Designing a nanobody against a DUF2116 Zn-ribbon protein

The target, a DUF2116 family Zn-ribbon domain-containing protein from a Saprospiraceae bacterium (possibly one domain of it): METDKRNCKVCDETIHGRRDKQFCSDHCRATYYNNLNSDITTFMRRINYTIRKNRSILCRLNPNGKARVHRMRLVDSGLNFDYYTNVYKTRNGKTYYFCYDQGYLELEDDFFALVVKENYVG

The starting nanobody: QVQLQESGGGLVQAGGSLRLSCAASGSISDADAMGWYRQAPGKQREFVAISLGSRTAYAGSVKGRFTISRDNAKNTVYLQMNSLEPEDTAVYYCNVEKGTTQYWGQGTQVTVSA

The two are predicted to dock like this:
Amino acid sequence: METDKRNCKVCDETIHGRRDKQFCSDHCRATYYNNLNSDITTFMRRINYTIRKNRSILCRLNPNGKARVHRMRLVDSGLNFDYYTNVYKTRNGKTYYFCYDQGYLELEDDFFALVVKENYVG
Amino acid sequence: QVQLQESGGGLVQAGGSLRLSCAASGSISDADAMGWYRQAPGKQREFVAISLGSRTAYAGSVKGRFTISRDNAKNTVYLQMNSLEPEDTAVYYCNVEKGTTQYWGQGTQVTVSA
């Protein structure tokens, strides 16, 4: 098929040539992918910030390295349960969630044990 | 520093009700967690109820029978205990968490006879 008139994704000028050509120039192609890569970097930074904030919350609630807190203390402090660095499952089926060196384990009655990975420096 | 004084304990027949009170010395705000724990002879202290801001939570064994409430103007937390059972027999302790610091009362005895 003769190509339809197509516009560059970046500058909106007419594209000439092959049907699979999406940019009018190497400059516009580079701009598009640079912007996309910047968005990915921003997203990764937002996730890391969230995990760092989680670590700060856990550390503040657990100044002595061992504590028990009700879930409402974690929620009130703004802990985001969706983001962590790693998970450790014991043979007994217990699941520890870690934000770097600060972790938590769900207990009965919506309590959490707060723990520190002292042998894990990172 | 916060001092806590429990009151309202006593002897009651099964099926009865009691209301515990805990008065705190000093200012208590919605940012402070206030709660009740209990310890039966030969057992570890166990969680009963907690209040933080507008949120409340209960141990499964007392849910539906016990109600925690607080009056920040009086620096007081309450535990309304209904449908009491002999298994509720324990010393009941008031607890206040200000930041990472926990304060405990001396406890009040609740005894539920069959």

Residues are numbered sequentially along each chain, not by an antibody scheme. At the starting site, the binder's CDR2 loop lays Ile50, Leu52 and Arg55 across target His70, Met72, Arg73 and Asp76. In CDR3, Glu97 forms a salt bridge with target Arg73, Gly99 makes a backbone hydrogen bond to it, and Thr100 rests against target Leu61 and Pro63. Framework Phe47 meets target Asp109 and Phe111.

All structures and binding changes here are computational predictions, not experimental observations. Each variant is built on and compared with the reference, the best design so far.

1. Q: What does R55I do in CDR2? A: Predicted binding is much weaker. Binder Arg55 lies against target Met72 and pairs with Asp76, whereas the variant cannot be placed reliably. Isoleucine has neither arginine's charge nor its reach, and either could matter.

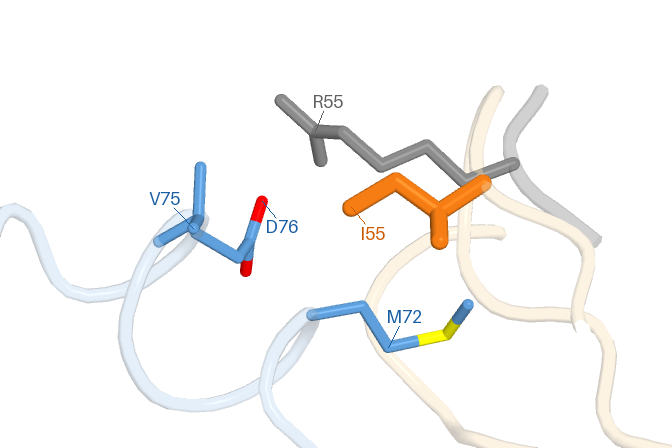
R55I laid onto the reference pose, with the old side chain gray, the new one orange, and target Met72, Val75 and Asp76 blue. Only one of the repeated predictions is pictured each time, with dashes for its possible hydrogen bonds; the discussion ignores those that don't recur across predictions.

2. Q: How does A57S in CDR2 fare? A: It performs about the same in silico. Alanine only grazes target His70 and Met72, while serine's hydroxyl hydrogen-bonds to His70. That bond may merely repay the cost of taking the hydroxyl out of water.

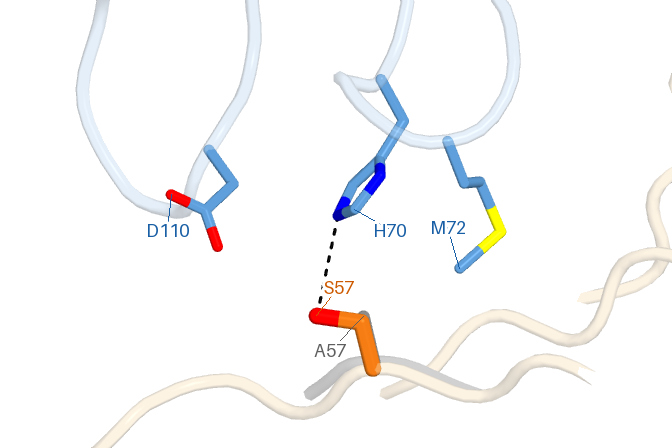
A57S with target His70, Met72 and Asp110.

3. Q: What about A31S in CDR1 with G99E and T100V in CDR3? A: This variant is predicted to bind far better and becomes the reference. Ser31 gains a backbone hydrogen bond to target Arg73, where alanine had no stable contact. Glu99 trades glycine's bond to Arg73 for contact with target Arg60 and Leu61, including a salt bridge to Arg60. Val100 keeps threonine's partners, target Leu61 and Pro63, whose nonpolar surfaces plausibly suit it. The three substitutions share the credit.

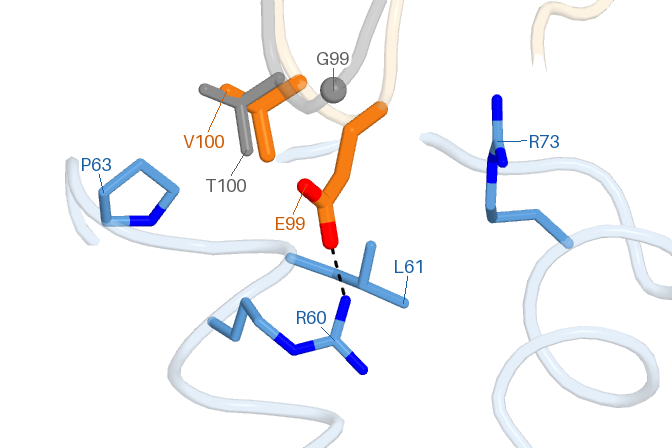
T100V and G99E with target Arg60, Leu61, Pro63 and Arg73.

4. Q: What follows from S31R, L52I and R55E? A: The variant underperforms badly in silico. The reference bonds Ser31 to target Arg73, spreads Leu52 over Met72, Arg73 and Asp76, and now uses Arg55 only against Met72. The variant has no dependable pose. Repulsion is possible, with arginine placed near target Arg73 and glutamate near Asp76.

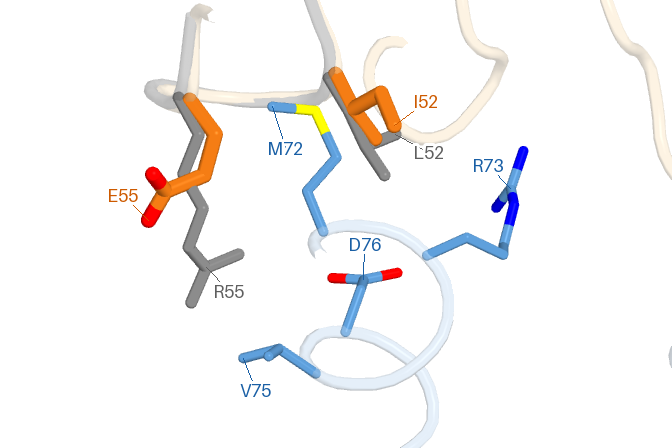
L52I and R55E on the reference pose, with target Met72, Arg73, Val75 and Asp76.

5. Q: What does A57S do on this reference? A: Predicted binding is essentially unchanged. Serine again turns a glancing contact into a hydrogen bond with target His70, while binder Val100 loses touch with target Pro63.

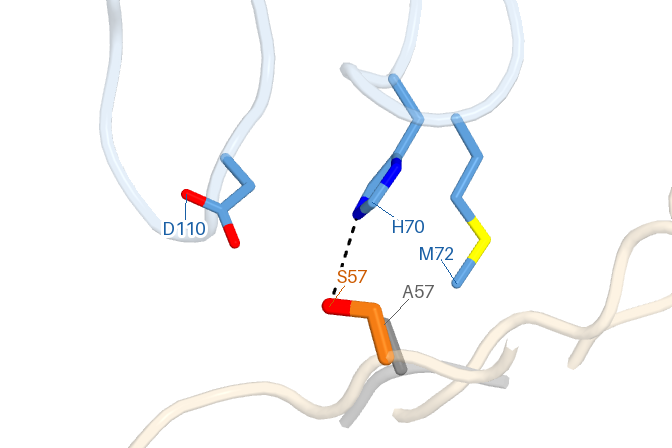
A57S beside target His70, Met72 and Asp110.

6. Q: How do L52F, E99G and V100I fare together? A: They are predicted to bind far worse. Glycine cannot keep the salt bridge to target Arg60, and the larger side chains may crowd target Met72 and Leu61. The pose is too uncertain to confirm this.

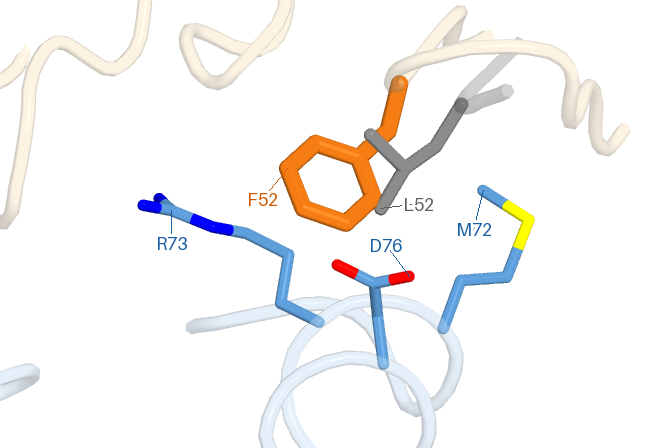
L52F with target Met72, Arg73 and Asp76.

7. Q: And S31D with the CDR2 substitutions L52R and T56F? A: Predicted binding is far weaker, with no trustworthy placement. Charges replace binder Ser31 and Leu52, both partners of target Arg73, and a ring replaces a threonine that skims target Met72. Their effects cannot be separated here.

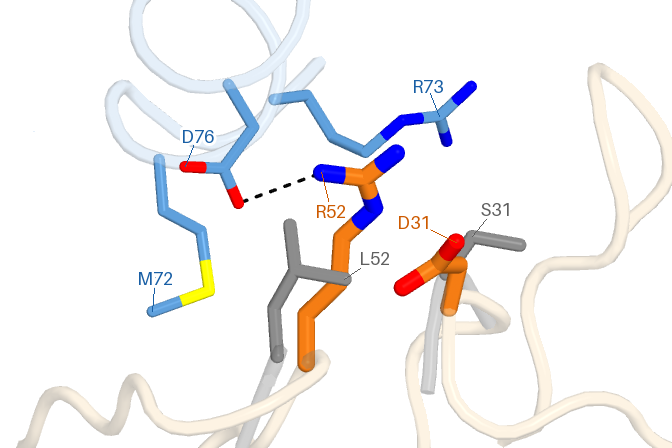
L52R and S31D with target Met72, Arg73 and Asp76.

8. Q: What comes of L52Q and A59S in CDR2 plus Q102K in CDR3? A: The variant is predicted to bind much worse, and its pose is unresolved. Binder Ala59 and Gln102 only brush target Asp109 and Arg68, respectively, so making the central Leu52 polar is a plausible but unproven cause.

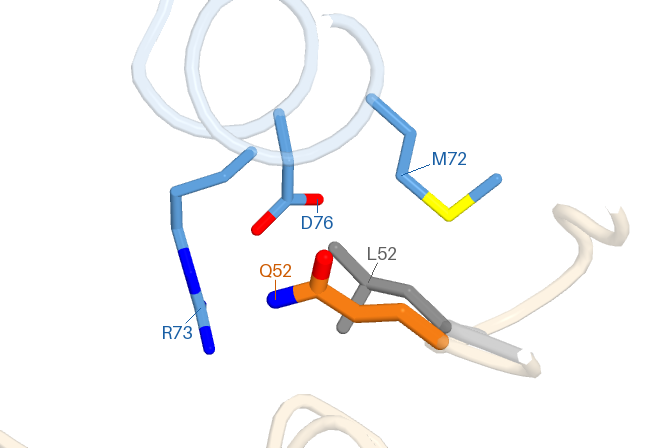
L52Q on the reference pose, with target Met72, Arg73 and Asp76.

9. Q: What about L52D, T56V and V100P? A: They strongly underperform in silico, giving no reliable geometry. Aspartate could repel target Asp76, which leucine touches, and proline could bend CDR3 away from target Leu61 and Pro63. Binder Thr56 has little contact to lose.

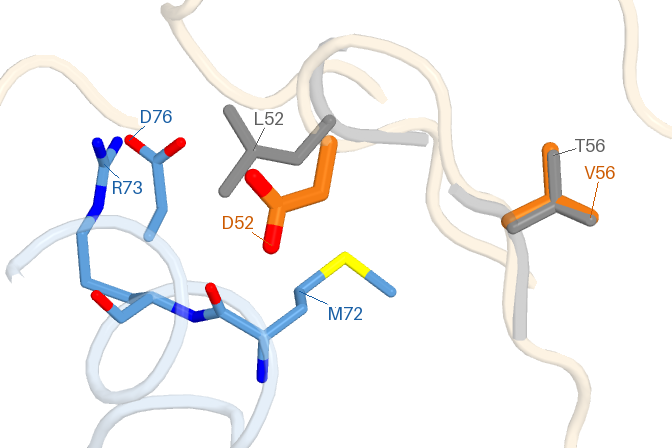
L52D and T56V on the reference pose, with target Met72, Arg73 and Asp76.

10. Q: What does S31D do alone? A: It is predicted to bind worse. The backbone bond to target Arg73 survives, but the new carboxylate sits near target Asp76, suggesting repulsion between like charges. Binder Glu99 also loses contact with target Leu61.

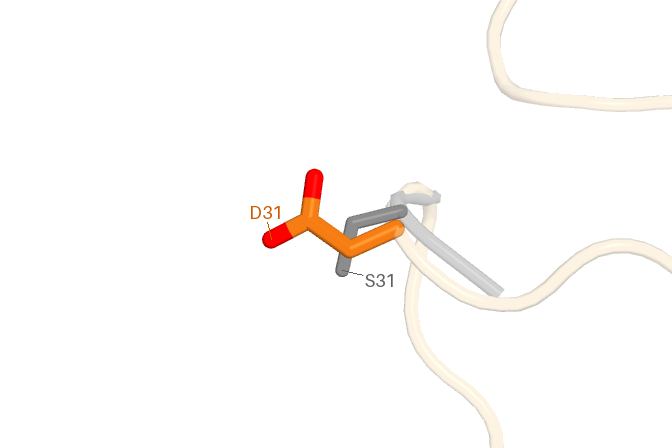
S31D, with no target residue close enough to draw.

11. Q: How does G53R in CDR2 fare? A: It outperforms the reference in silico and is carried forward. Glycine makes no lasting contact, whereas arginine lies against target Asp76 and forms a salt bridge. Its long, positive side chain seems well matched to this acidic spot on the helix.

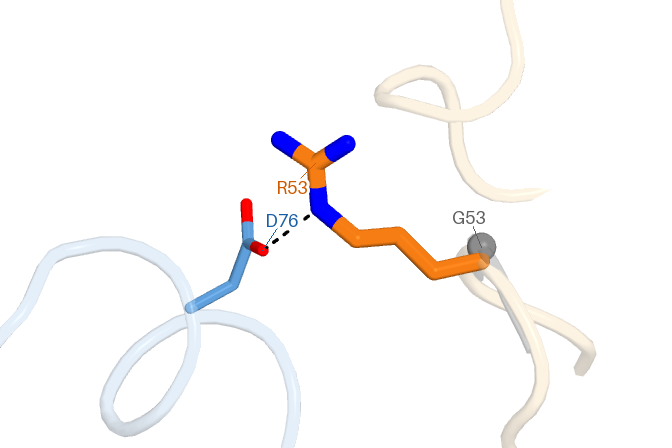
G53R with target Asp76.

12. Q: What happens with A59Y? A: Predicted binding is much weaker. Tyrosine makes fuller contact with target Asp109 than alanine does, but binder Gly60 loses its backbone hydrogen bond to that residue, and binder Glu99 no longer nestles against target Arg60. The bulky ring may nudge the binder out of position.

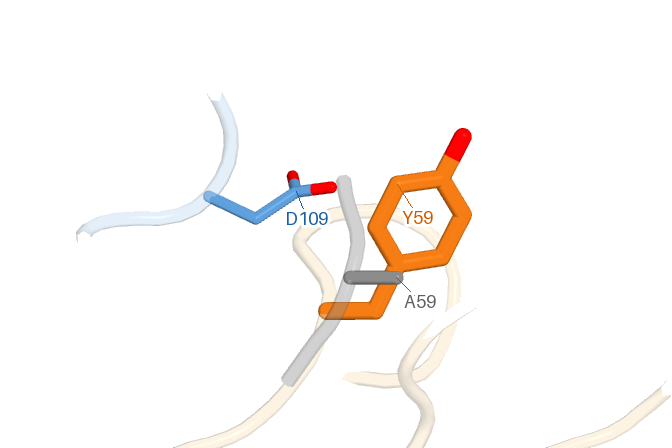
A59Y with target Asp109.

13. Q: What about A33I in CDR1 with L52Y and E99G? A: This variant is predicted to bind far worse. Ile33 touches target Arg73 more fully, and Tyr52 keeps leucine's partners while adding a hydrogen bond to target Asp76. Gly99 exchanges target Arg60 and Leu61 for a backbone bond to Arg73. Backbone bonds also vanish from binder Ser31 and Glu97 to Arg73, and from Gly60 to target Asp109. The losses apparently outweigh the gains.

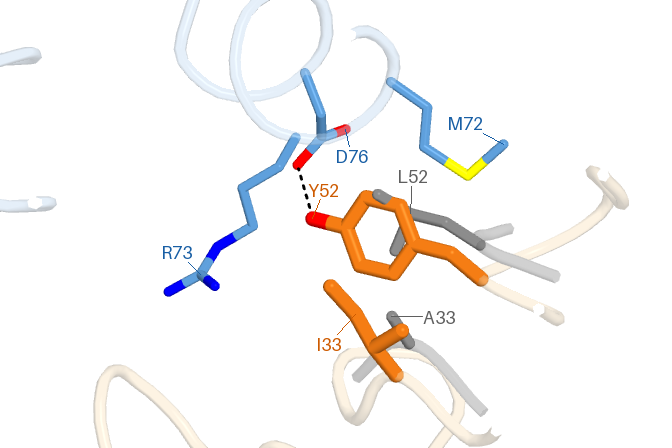
L52Y and A33I with target Met72, Arg73 and Asp76.

14. Q: What does R55K do? A: It is predicted to bind about equally well, and the reference stays. Lysine rests against target Met72 as arginine does, suggesting that either long, positive side chain serves.

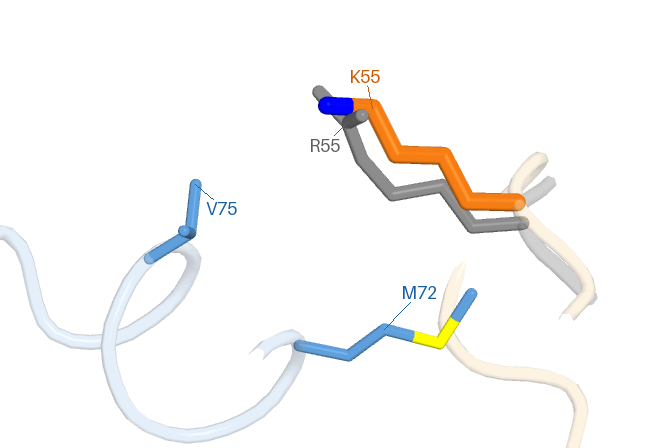
R55K with target Met72 and Val75.

15. Q: How do S31A, A57S and E99G fare? A: They underperform heavily in silico. The pose shifts, leaving binder positions 31 and 57 without stable contacts. Positions 31 and 97 lose their backbone bonds to target Arg73, and position 99 leaves target Arg60 and Leu61 for a backbone bond to Arg45. Since A57S alone was neutral on earlier references, the two reversions are likelier causes.

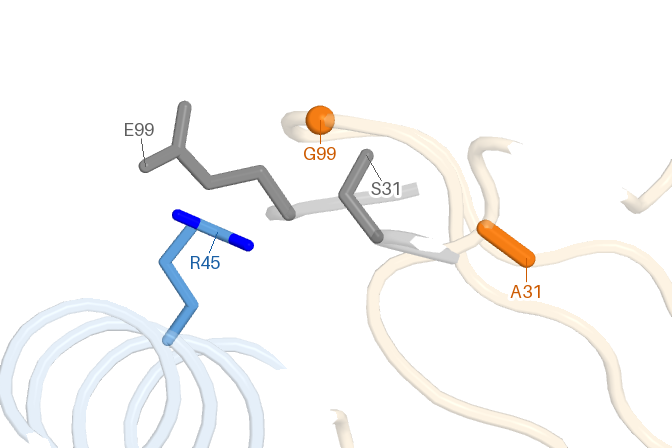
E99G and S31A with target Arg45, the old binder laid onto the new pose.

16. Q: And R53M? A: Predicted binding is far weaker. Methionine is long but uncharged, so it loses the salt bridge and scarcely meets target Asp76. Binder Gly60 also loses its bond to target Asp109, and Glu99 its close fit against target Arg60 and Leu61. Together with G53R, this suggests that charge matters here.

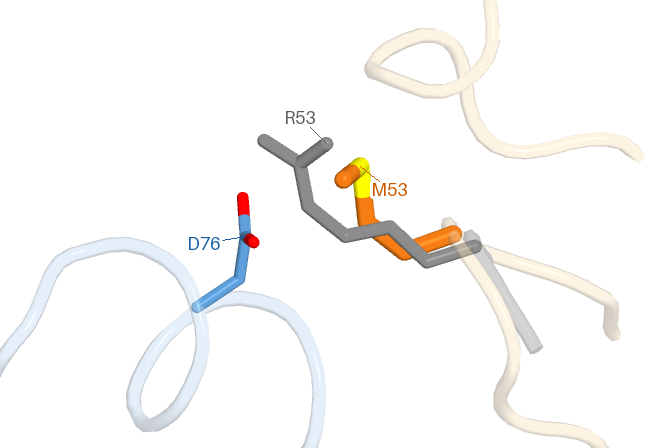
R53M with target Asp76.

17. Q: What does S54G do in CDR2? A: Performance in silico is about level. Neither residue holds a steady contact with the target, which may explain the tolerance, although binder Ile50 slips off target Met72.

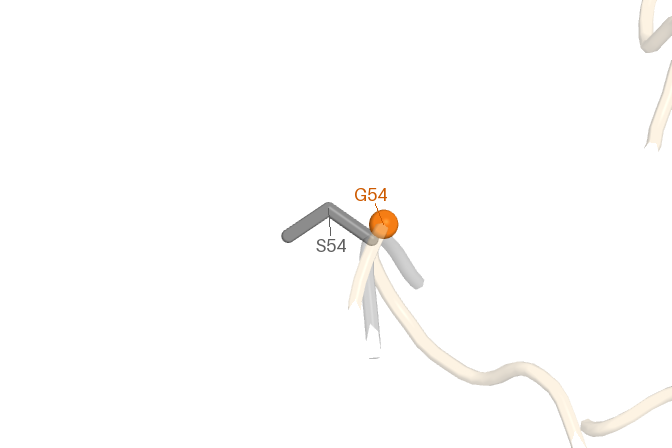
S54G, with no target residue near enough to draw.

18. Q: How does A57S fare with binder Arg53 present? A: Predicted binding stays about the same. Serine's hydrogen bond to target His70 again replaces alanine's light touch, and the substitution is not kept.

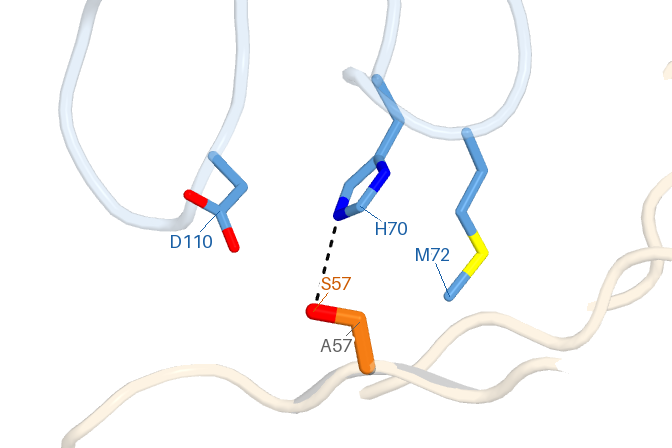
A57S near target His70, Met72 and Asp110.

19. Q: What comes of L52I, A59F and E97G? A: The variant is predicted to bind much worse, in a different pose. Ile52 keeps target Met72 and Asp76 but swaps Arg73 for Val75, and Phe59 has no stable partner. Gly97 loses glutamate's salt bridge and backbone bond to target Arg73 and only grazes Met72. Losing that anchor may drive the change, though E97G is never tested alone.

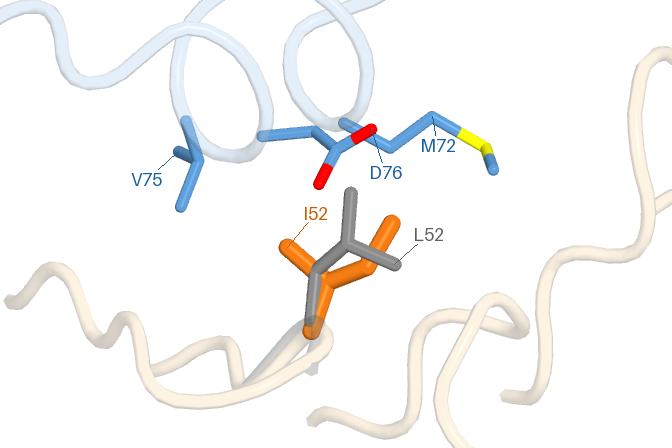
L52I with target Met72, Val75 and Asp76, the old binder laid onto the new pose.

The best design overall is variant 11, carrying A31S, G53R, G99E and T100V. It is predicted to bind far better than the start, with moderate confidence in the modelled interface.

Its sequence: QVQLQESGGGLVQAGGSLRLSCAASGSISDSDAMGWYRQAPGKQREFVAISLRSRTAYAGSVKGRFTISRDNAKNTVYLQMNSLEPEDTAVYYCNVEKEVTQYWGQGTQVTVSA

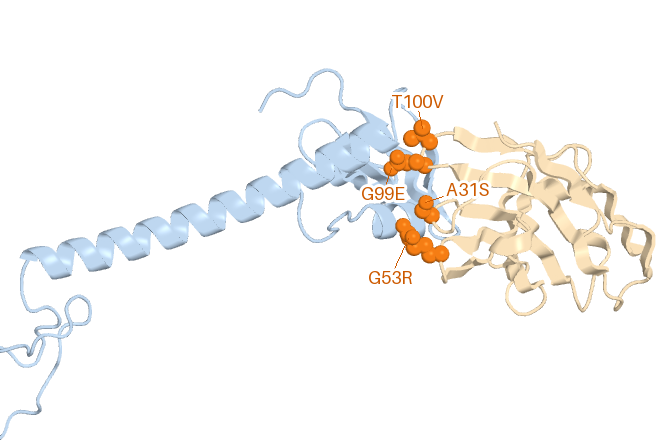
The final complex, with the target pale blue, the binder pale orange and the side chains changed from the start as orange spheres.

The predictions favor a binder that complements three target charges: Arg53 for target Asp76, Glu97 for target Arg73, and Glu99 for target Arg60. Arg53 has the most direct support, since the glutamates change only alongside other residues. Backbone hydrogen bonds from binder Ser31 and Glu97 to target Arg73, and from binder Gly60 to target Asp109, accompany these pairs.

They also favor keeping nonpolar side chains on the surrounding surface: binder Phe47 at target Asp109 and Phe111, Ile50 at His70 and Met72, Leu52 across Met72, Arg73 and Asp76, and Val100 at Leu61. Positions 47 and 50 are untested, and every replacement of Leu52 comes with other substitutions, always with much weaker predicted binding. Binder position 55 suits arginine or lysine beside target Met72.

The predictions argue against aspartate at binder position 31, methionine at 53, isoleucine at 55, a bulky ring at 59, and combinations that put glycine at 97 or 99. An added contact is no guarantee: Ser57's hydrogen bond leaves predicted binding level, and Tyr59's closer contact comes with losses elsewhere.